# A nanobody against a Latilactobacillus sakei helix-turn-helix regulator

The nanobody covers a largely helical surface of its target, a helix-turn-helix transcriptional regulator from Latilactobacillus sakei. Nonpolar and aromatic side chains lie in the middle, with charged groups toward the edges. All structures and binding effects here are computed, not measured.

Target: MAQEFLVGSANLKKIFKQETGTSIMTYFKTIKMDTAKEWLAGHQKSITEVANQLGFSSSHHFSTAFKKSTGLSPTDYYKQLITIK

Starting nanobody: QVQLVESGGGLVQAGGSLRLSCAASGSISSILAMGWYRQAPGKQRELVAVIGKLGSTNYADSVEGRSTISSDNAKNTVYLQLSSLKPEDTAVYYCNAFRLPRGSLSRGDFYWGQGTQVTVSS

Predicted complex (target, then binder):
Amino acid sequence: MAQEFLVGSANLKKIFKQETGTSIMTYFKTIKMDTAKEWLAGHQKSITEVANQLGFSSSHHFSTAFKKSTGLSPTDYYKQLITIK
Amino acid sequence: QVQLVESGGGLVQAGGSLRLSCAASGSISSILAMGWYRQAPGKQRELVAVIGKLGSTNYADSVEGRSTISSDNAKNTVYLQLSSLKPEDTAVYYCNAFRLPRGSLSRGDFYWGQGTQVTVSS
Repeated sequence: MAQEFLVGSANLKKIFKQETGTSIMTYFKTIKMDTAKEWLAGHQKSITEVANQLGFSSSHHFSTAFKKSTGLSPTDYYKQLITIK
Repeated sequence: QVQLVESGGGLVQAGGSLRLSCAASGSISSILAMGWYRQAPGKQRELVAVIGKLGSTNYADSVEGRSTISSDNAKNTVYLQLSSLKPEDTAVYYCNAFRLPRGSLSRGDFYWGQGTQVTVSS
């Protein structure tokens, strides 16, 4: 699901612009943060790997966006998933 | 096929608050995100807020700090709480959903509600 979204993102940007008349960037950023939650919950990717695979220029930029979108840093989010189980 | 029904719009004084609701029905399991857009007369439709299936949120700069998007997944409903309303927030507010069946982005579907009017008087 998430990887297929990343592969097709250029086509979706075109469709979204046609449908809304505006940029899809905030919409896509939100979906990317949900994808990050899934990948962190899977425990198979480091925070750095998640940031790179979602197309962020650095782990810092990813962490800032993730905290803004979810309320927690990626590290704190990962810790909560471990303690919840 | 997704149906979106908005409610909660109306007339409100500047500085007031409103809560908009959007109930989704139909083939909703493939919905990845829902959002609110608004369109003032003579202007382009603009994004207000987005919430993902897993609860991630983002807001347009014009409403950041004055709006909260949330969801009740049990009711398949998304809410937009607007506060500190200004006359420039007057617009038709549209609920939007993005569905991606079978993971093919070329077949992604956008669904729109009919819109609900928000009018903020000075």

Numbering runs sequentially along each chain, not by an antibody scheme. Initially, the binder's A33, V50, N96 and F98 gather around target Y27, CDR2 grips target D34, and CDR3 reaches toward target E19 and the N-terminus. Each mutant is made from the incumbent, the best design so far, and compared with it.

## G103Y and S104T

With G103Y and S104T, predicted binding moves downward. Both original CDR3 residues only graze target E4, and the mutant has no reliable pose. The loop may need glycine's flexibility or serine's smallness, but the contacts cannot say.

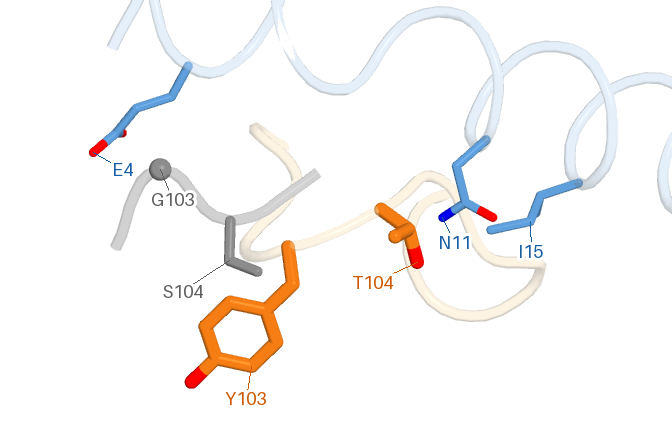
G103Y and S104T laid onto the earlier pose near target E4, N11 and I15, with old side chains gray, new ones orange and target residues blue. The close-ups each come from a single predicted structure, whose polar contacts are dashed; a bond that most other predictions lack is treated as absent in the text.

## N58D

After N58D, the binder is expected to lose affinity. This CDR2 position stays against target T26 but trades its hydrogen bond to T30 for a salt bridge with K29. Binder F110 also leaves target I15. The charge pair apparently does not repay the loss of the neutral amide.

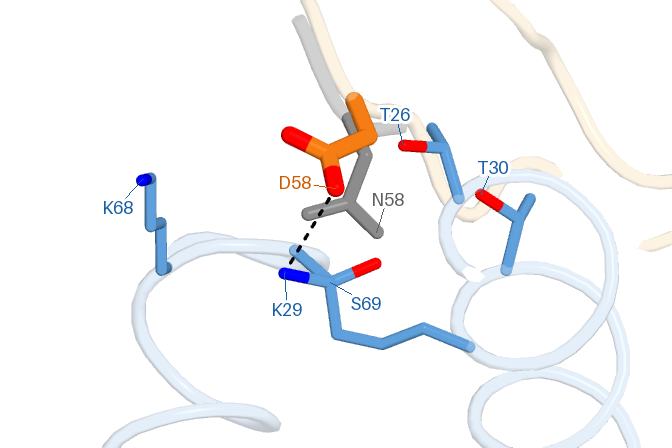
N58D with target T26, K29, T30, K68 and S69.

## K53N and S56L

The affinity of the K53N, S56L mutant is estimated to be far below the incumbent's. No dependable pose emerges. Binder K53 bonds to target D34 through its backbone, while S56 hydrogen-bonds to D34 and rests against M33. Leucine lacks the hydroxyl, which makes it the likelier culprit, though neither change is isolated.

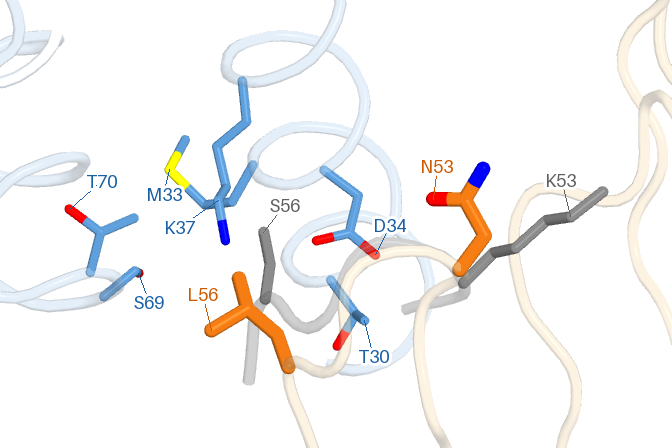
S56L and K53N with target T30, M33, D34, K37, S69 and T70.

## L105R and G108Y

Modelled binding rises with L105R and G108Y. In CDR3, R105 only brushes target E4, which leucine packed against. Y108, replacing a glycine with no steady contact, hydrogen-bonds to E4 and lies against L12. Binder L32 and Y37 also pick up target F5 and T22. Tyrosine plausibly suits this mixed polar and greasy patch, but the credit belongs to the pair, and both are carried forward.

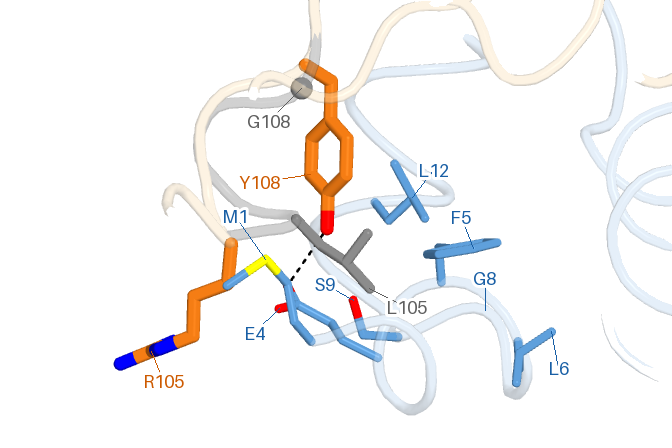
L105R and G108Y with target E4, F5, S9, L12 and neighbours.

## N58D and Y108G

N58D with Y108G is predicted to cost affinity. Binder D58 again swaps the bond to target T30 for a salt bridge with K29, while G108 gives up E4 and L12 and only skims I15. Since N58D is already unfavorable alone, this says little about the tyrosine's worth.

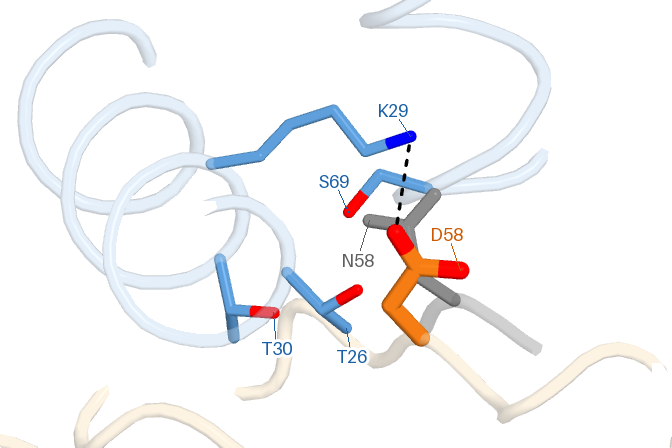
N58D with target T26, K29, T30 and S69.

## G103T

The estimated affinity of G103T is close to the incumbent's. Neither residue at this CDR3 position touches the target steadily, and new contacts elsewhere, including binder P101 against target F5, bring no clear benefit. Glycine is evidently not essential here, but the incumbent stays.

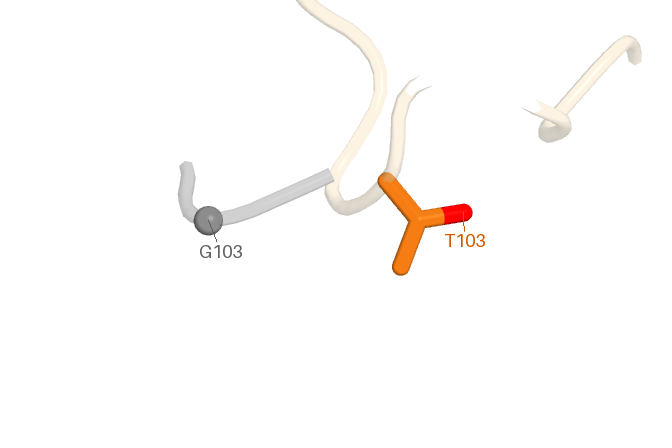
G103T, with the old binder laid onto the new pose and no target residue close enough to draw.

## L54G and Y108G

In the model, L54G and Y108G weaken binding. G54 in CDR2 keeps the backbone bonds to target D34 and K37 but loses leucine's packing against D34, K37 and E38. G108 drops the bond to target E4 and scarcely reaches L12. Each change strips away contact surface, so either could be responsible.

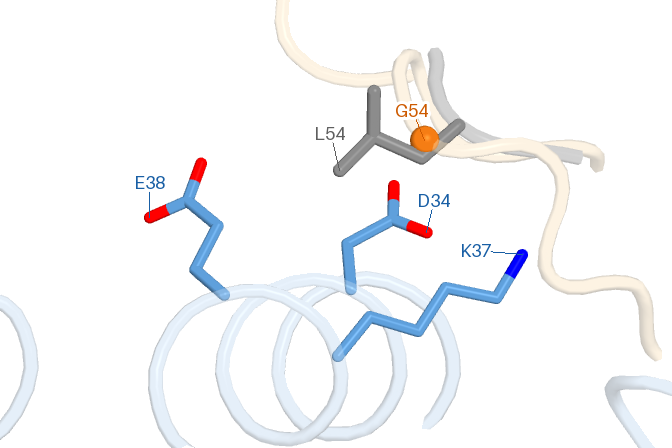
L54G with target D34, K37 and E38.

## S56V and N58G

After S56V and N58G, the binder is expected to show lower affinity. V56 packs against target T30, M33, D34 and K37, but only its backbone can still bond to D34. G58 loses the bond to target T30, and binder T57 lets go of target S69. Extra packing seems a poor substitute for these polar links.

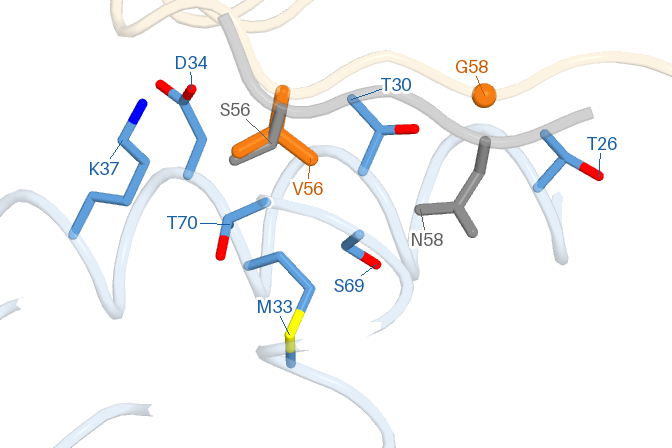
S56V and N58G with target T26, T30, M33, D34, K37 and S69.

## V50F and Y59K

The V50F, Y59K mutant has a lower estimated affinity than the incumbent. In CDR2, F50 adds target T26 to valine's contacts with Y27 and T30, while K59 loses tyrosine's faint touch on T26. The pose shifts, separating binder A33 from target I31 and binder L47 from target T26. The larger ring may wedge the surfaces apart, although K59 could contribute.

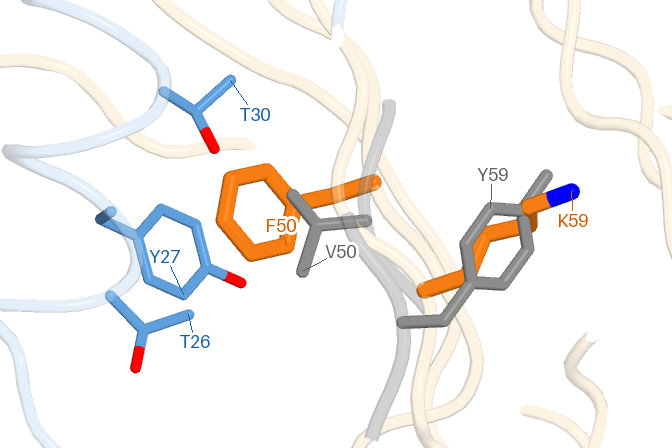
V50F and Y59K with target T26, Y27 and T30.

## N58K and F110Y

Predicted binding falls sharply with N58K and F110Y. Binder N58 bonds to target T30, and F110 in CDR3 lies against F16, E19 and T20; the mutant has no trustworthy pose. Lysine might be repelled by target K29, or the added hydroxyl might fit poorly.

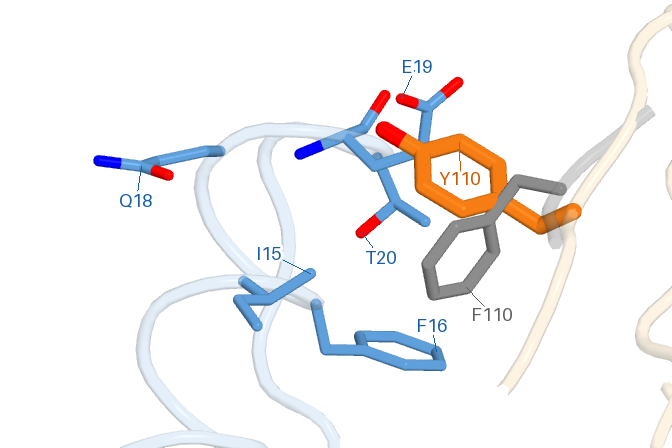
F110Y laid onto the earlier pose, with target I15, F16, Q18, E19 and T20.

## A33T

A33T is computed to reduce affinity. This CDR1 position still packs against target Y27 and I31, but bonds to Y27 through its side chain instead of its backbone. The pose shifts, and binder F98 loses target I31 while binder T57 loses target S69. I infer there is little room for a branched residue here.

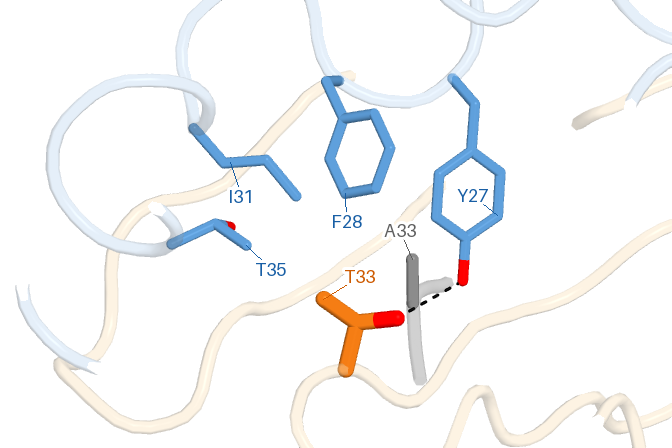
A33T with target Y27, F28, I31 and T35.

## L54I

For L54I, estimated affinity is below the incumbent's. Isoleucine keeps leucine's backbone bonds and its packing against target D34, K37 and E38, and binder G55 even gains a bond to D34. The contacts do not explain the loss, though branching next to the backbone may strain the turn.

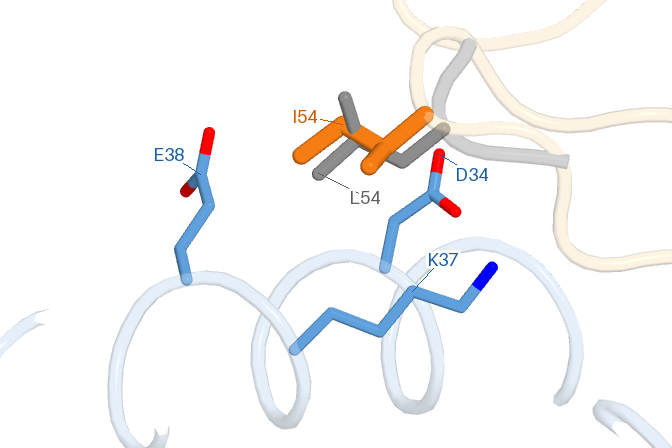
L54I with target D34, K37 and E38.

## S56F and N58H

S56F and N58H send modelled binding steeply downward. No convincing pose is found. Both changes put rings where compact polar side chains bonded to target D34 and T30, so crowding and lost hydrogen bonds are both plausible causes.

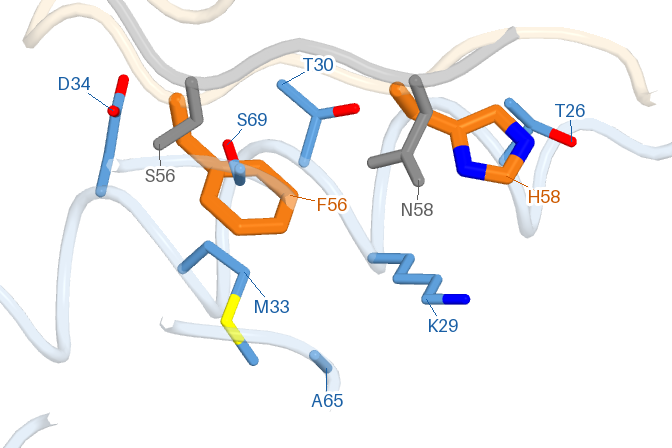
S56F and N58H with target T26, K29, T30, M33, D34 and S69.

## F98W and R105N

With F98W and R105N, the binder is expected to match the incumbent. W98 in CDR3 keeps target Y27 and I31 and adds L12, F16 and I24, while N105 loses arginine's slight contact with E4. The hydrophobic patch seems to accept a larger ring, but the pair brings no net gain and is not kept.

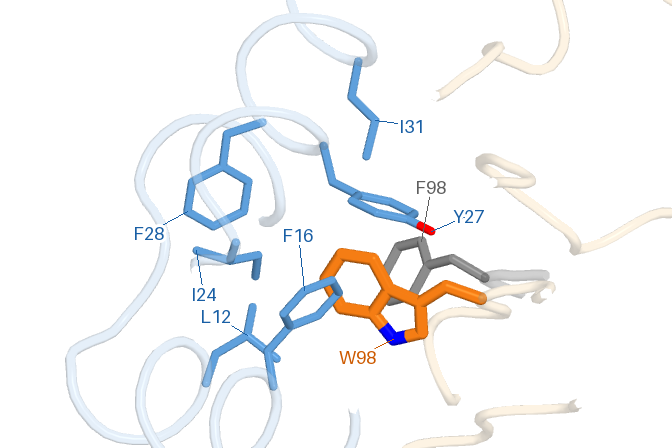
F98W with target L12, F16, I24, Y27, F28 and I31.

## T57W

The estimated affinity of T57W exceeds the incumbent's. Threonine at this CDR2 position offered only a backbone bond to target S69. Tryptophan keeps that link, adds bonds to the backbones of K68 and S69, and lies across S69, T70 and G71. Binder N58 also gains a bond to S69. A broad ring carrying a hydrogen-bond donor probably suits this helix end, with its accessible carbonyls. W57 is carried forward.

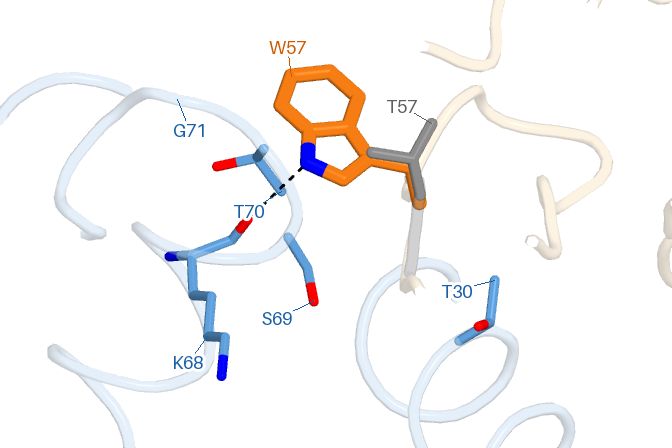
T57W with target T30, K68, S69, T70 and G71.

## S56P and F110Y

Predicted binding drops a long way with S56P and F110Y. There is no credible pose to inspect. Proline removes both the hydroxyl and the backbone NH from the residue facing target D34. F110Y, beside target F16, E19 and T20, again accompanies a large loss, but is never tested alone.

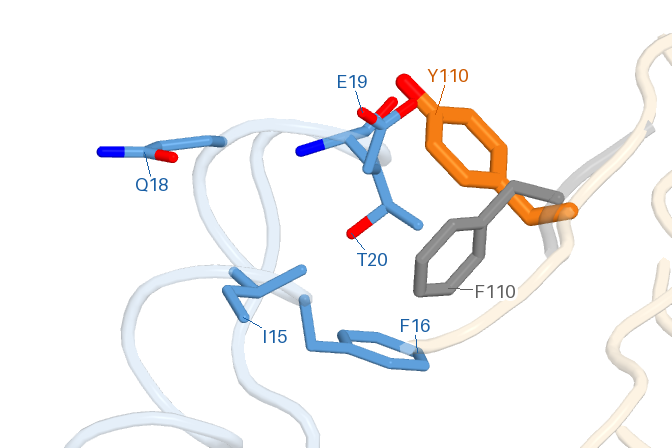
F110Y laid onto the earlier pose, with target I15, F16, Q18, E19 and T20.

## S106N and F110L

After S106N and F110L, the binder is expected to gain affinity. In CDR3, N106 hydrogen-bonds to target S9, where serine had no steady contact. L110 keeps target E19 but gives up F16 and T20. Binder Y108 now packs against F16 and bonds to the backbone of target I15, while binder F98 reaches target I24. The smaller leucine may let the loop settle, though the new bond could matter as much. Both changes are kept.

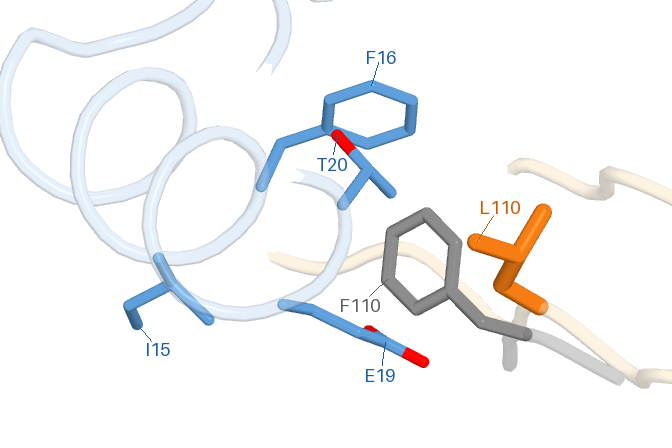
F110L with target I15, F16, E19 and T20.

## G55S and F98N

The G55S, F98N mutant is estimated to bind far more weakly than the incumbent. It yields no reliable pose. G55 in CDR2 only grazes target D34, K37 and S69, whereas F98 nests against F16, I24, Y27 and I31. A small polar amide probably cannot fill that hydrophobic site, though losing glycine may also distort the turn.

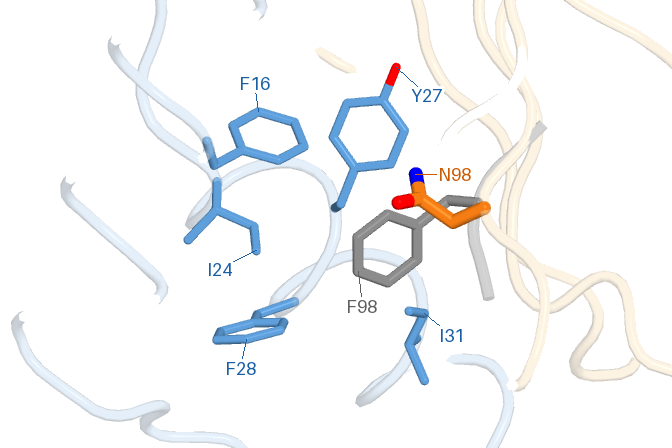
F98N laid onto the earlier pose, with target F16, I24, Y27, F28 and I31.

## What this target wants

The best design carries T57W, L105R, S106N, G108Y and F110L. Its interface is modelled with confidence, and its predicted binding is far better than the starting nanobody's.

Final nanobody: QVQLVESGGGLVQAGGSLRLSCAASGSISSILAMGWYRQAPGKQRELVAVIGKLGSWNYADSVEGRSTISSDNAKNTVYLQLSSLKPEDTAVYYCNAFRLPRGSRNRYDLYWGQGTQVTVSS

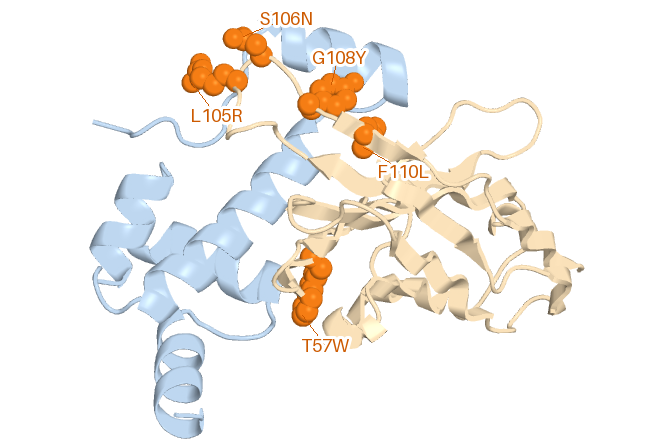
The final complex, target pale blue and binder pale orange, with side chains that differ from the start as orange spheres.

Around target Y27 and I31, the predictions favor a snug core, with small A33, modest V50 and an aromatic at binder position 98. Binder Y37 and N96 also contact Y27, but are never varied.

In CDR2, they favor leucine at 54 over target K37 and E38, serine at 56 bonding to D34, and neutral asparagine at 58 bonding to T30. Tryptophan at 57 covers the target from K68 to G71 and is the only gain traced to a single change.

In CDR3, the favored residues arrive in pairs: R105 with Y108, then N106 with L110. In the final model, R105's backbone and N106 bond to target S9, Y108 spans L12, I15 and F16 and bonds to E19, and L110 rests against E19.

The predictions argue against threonine at binder position 33, isoleucine at 54 and aspartate at 58. With less certainty, because the changes come in pairs, they also disfavor replacing S56, enlarging V50, making position 98 small and polar, or putting tyrosine at 110.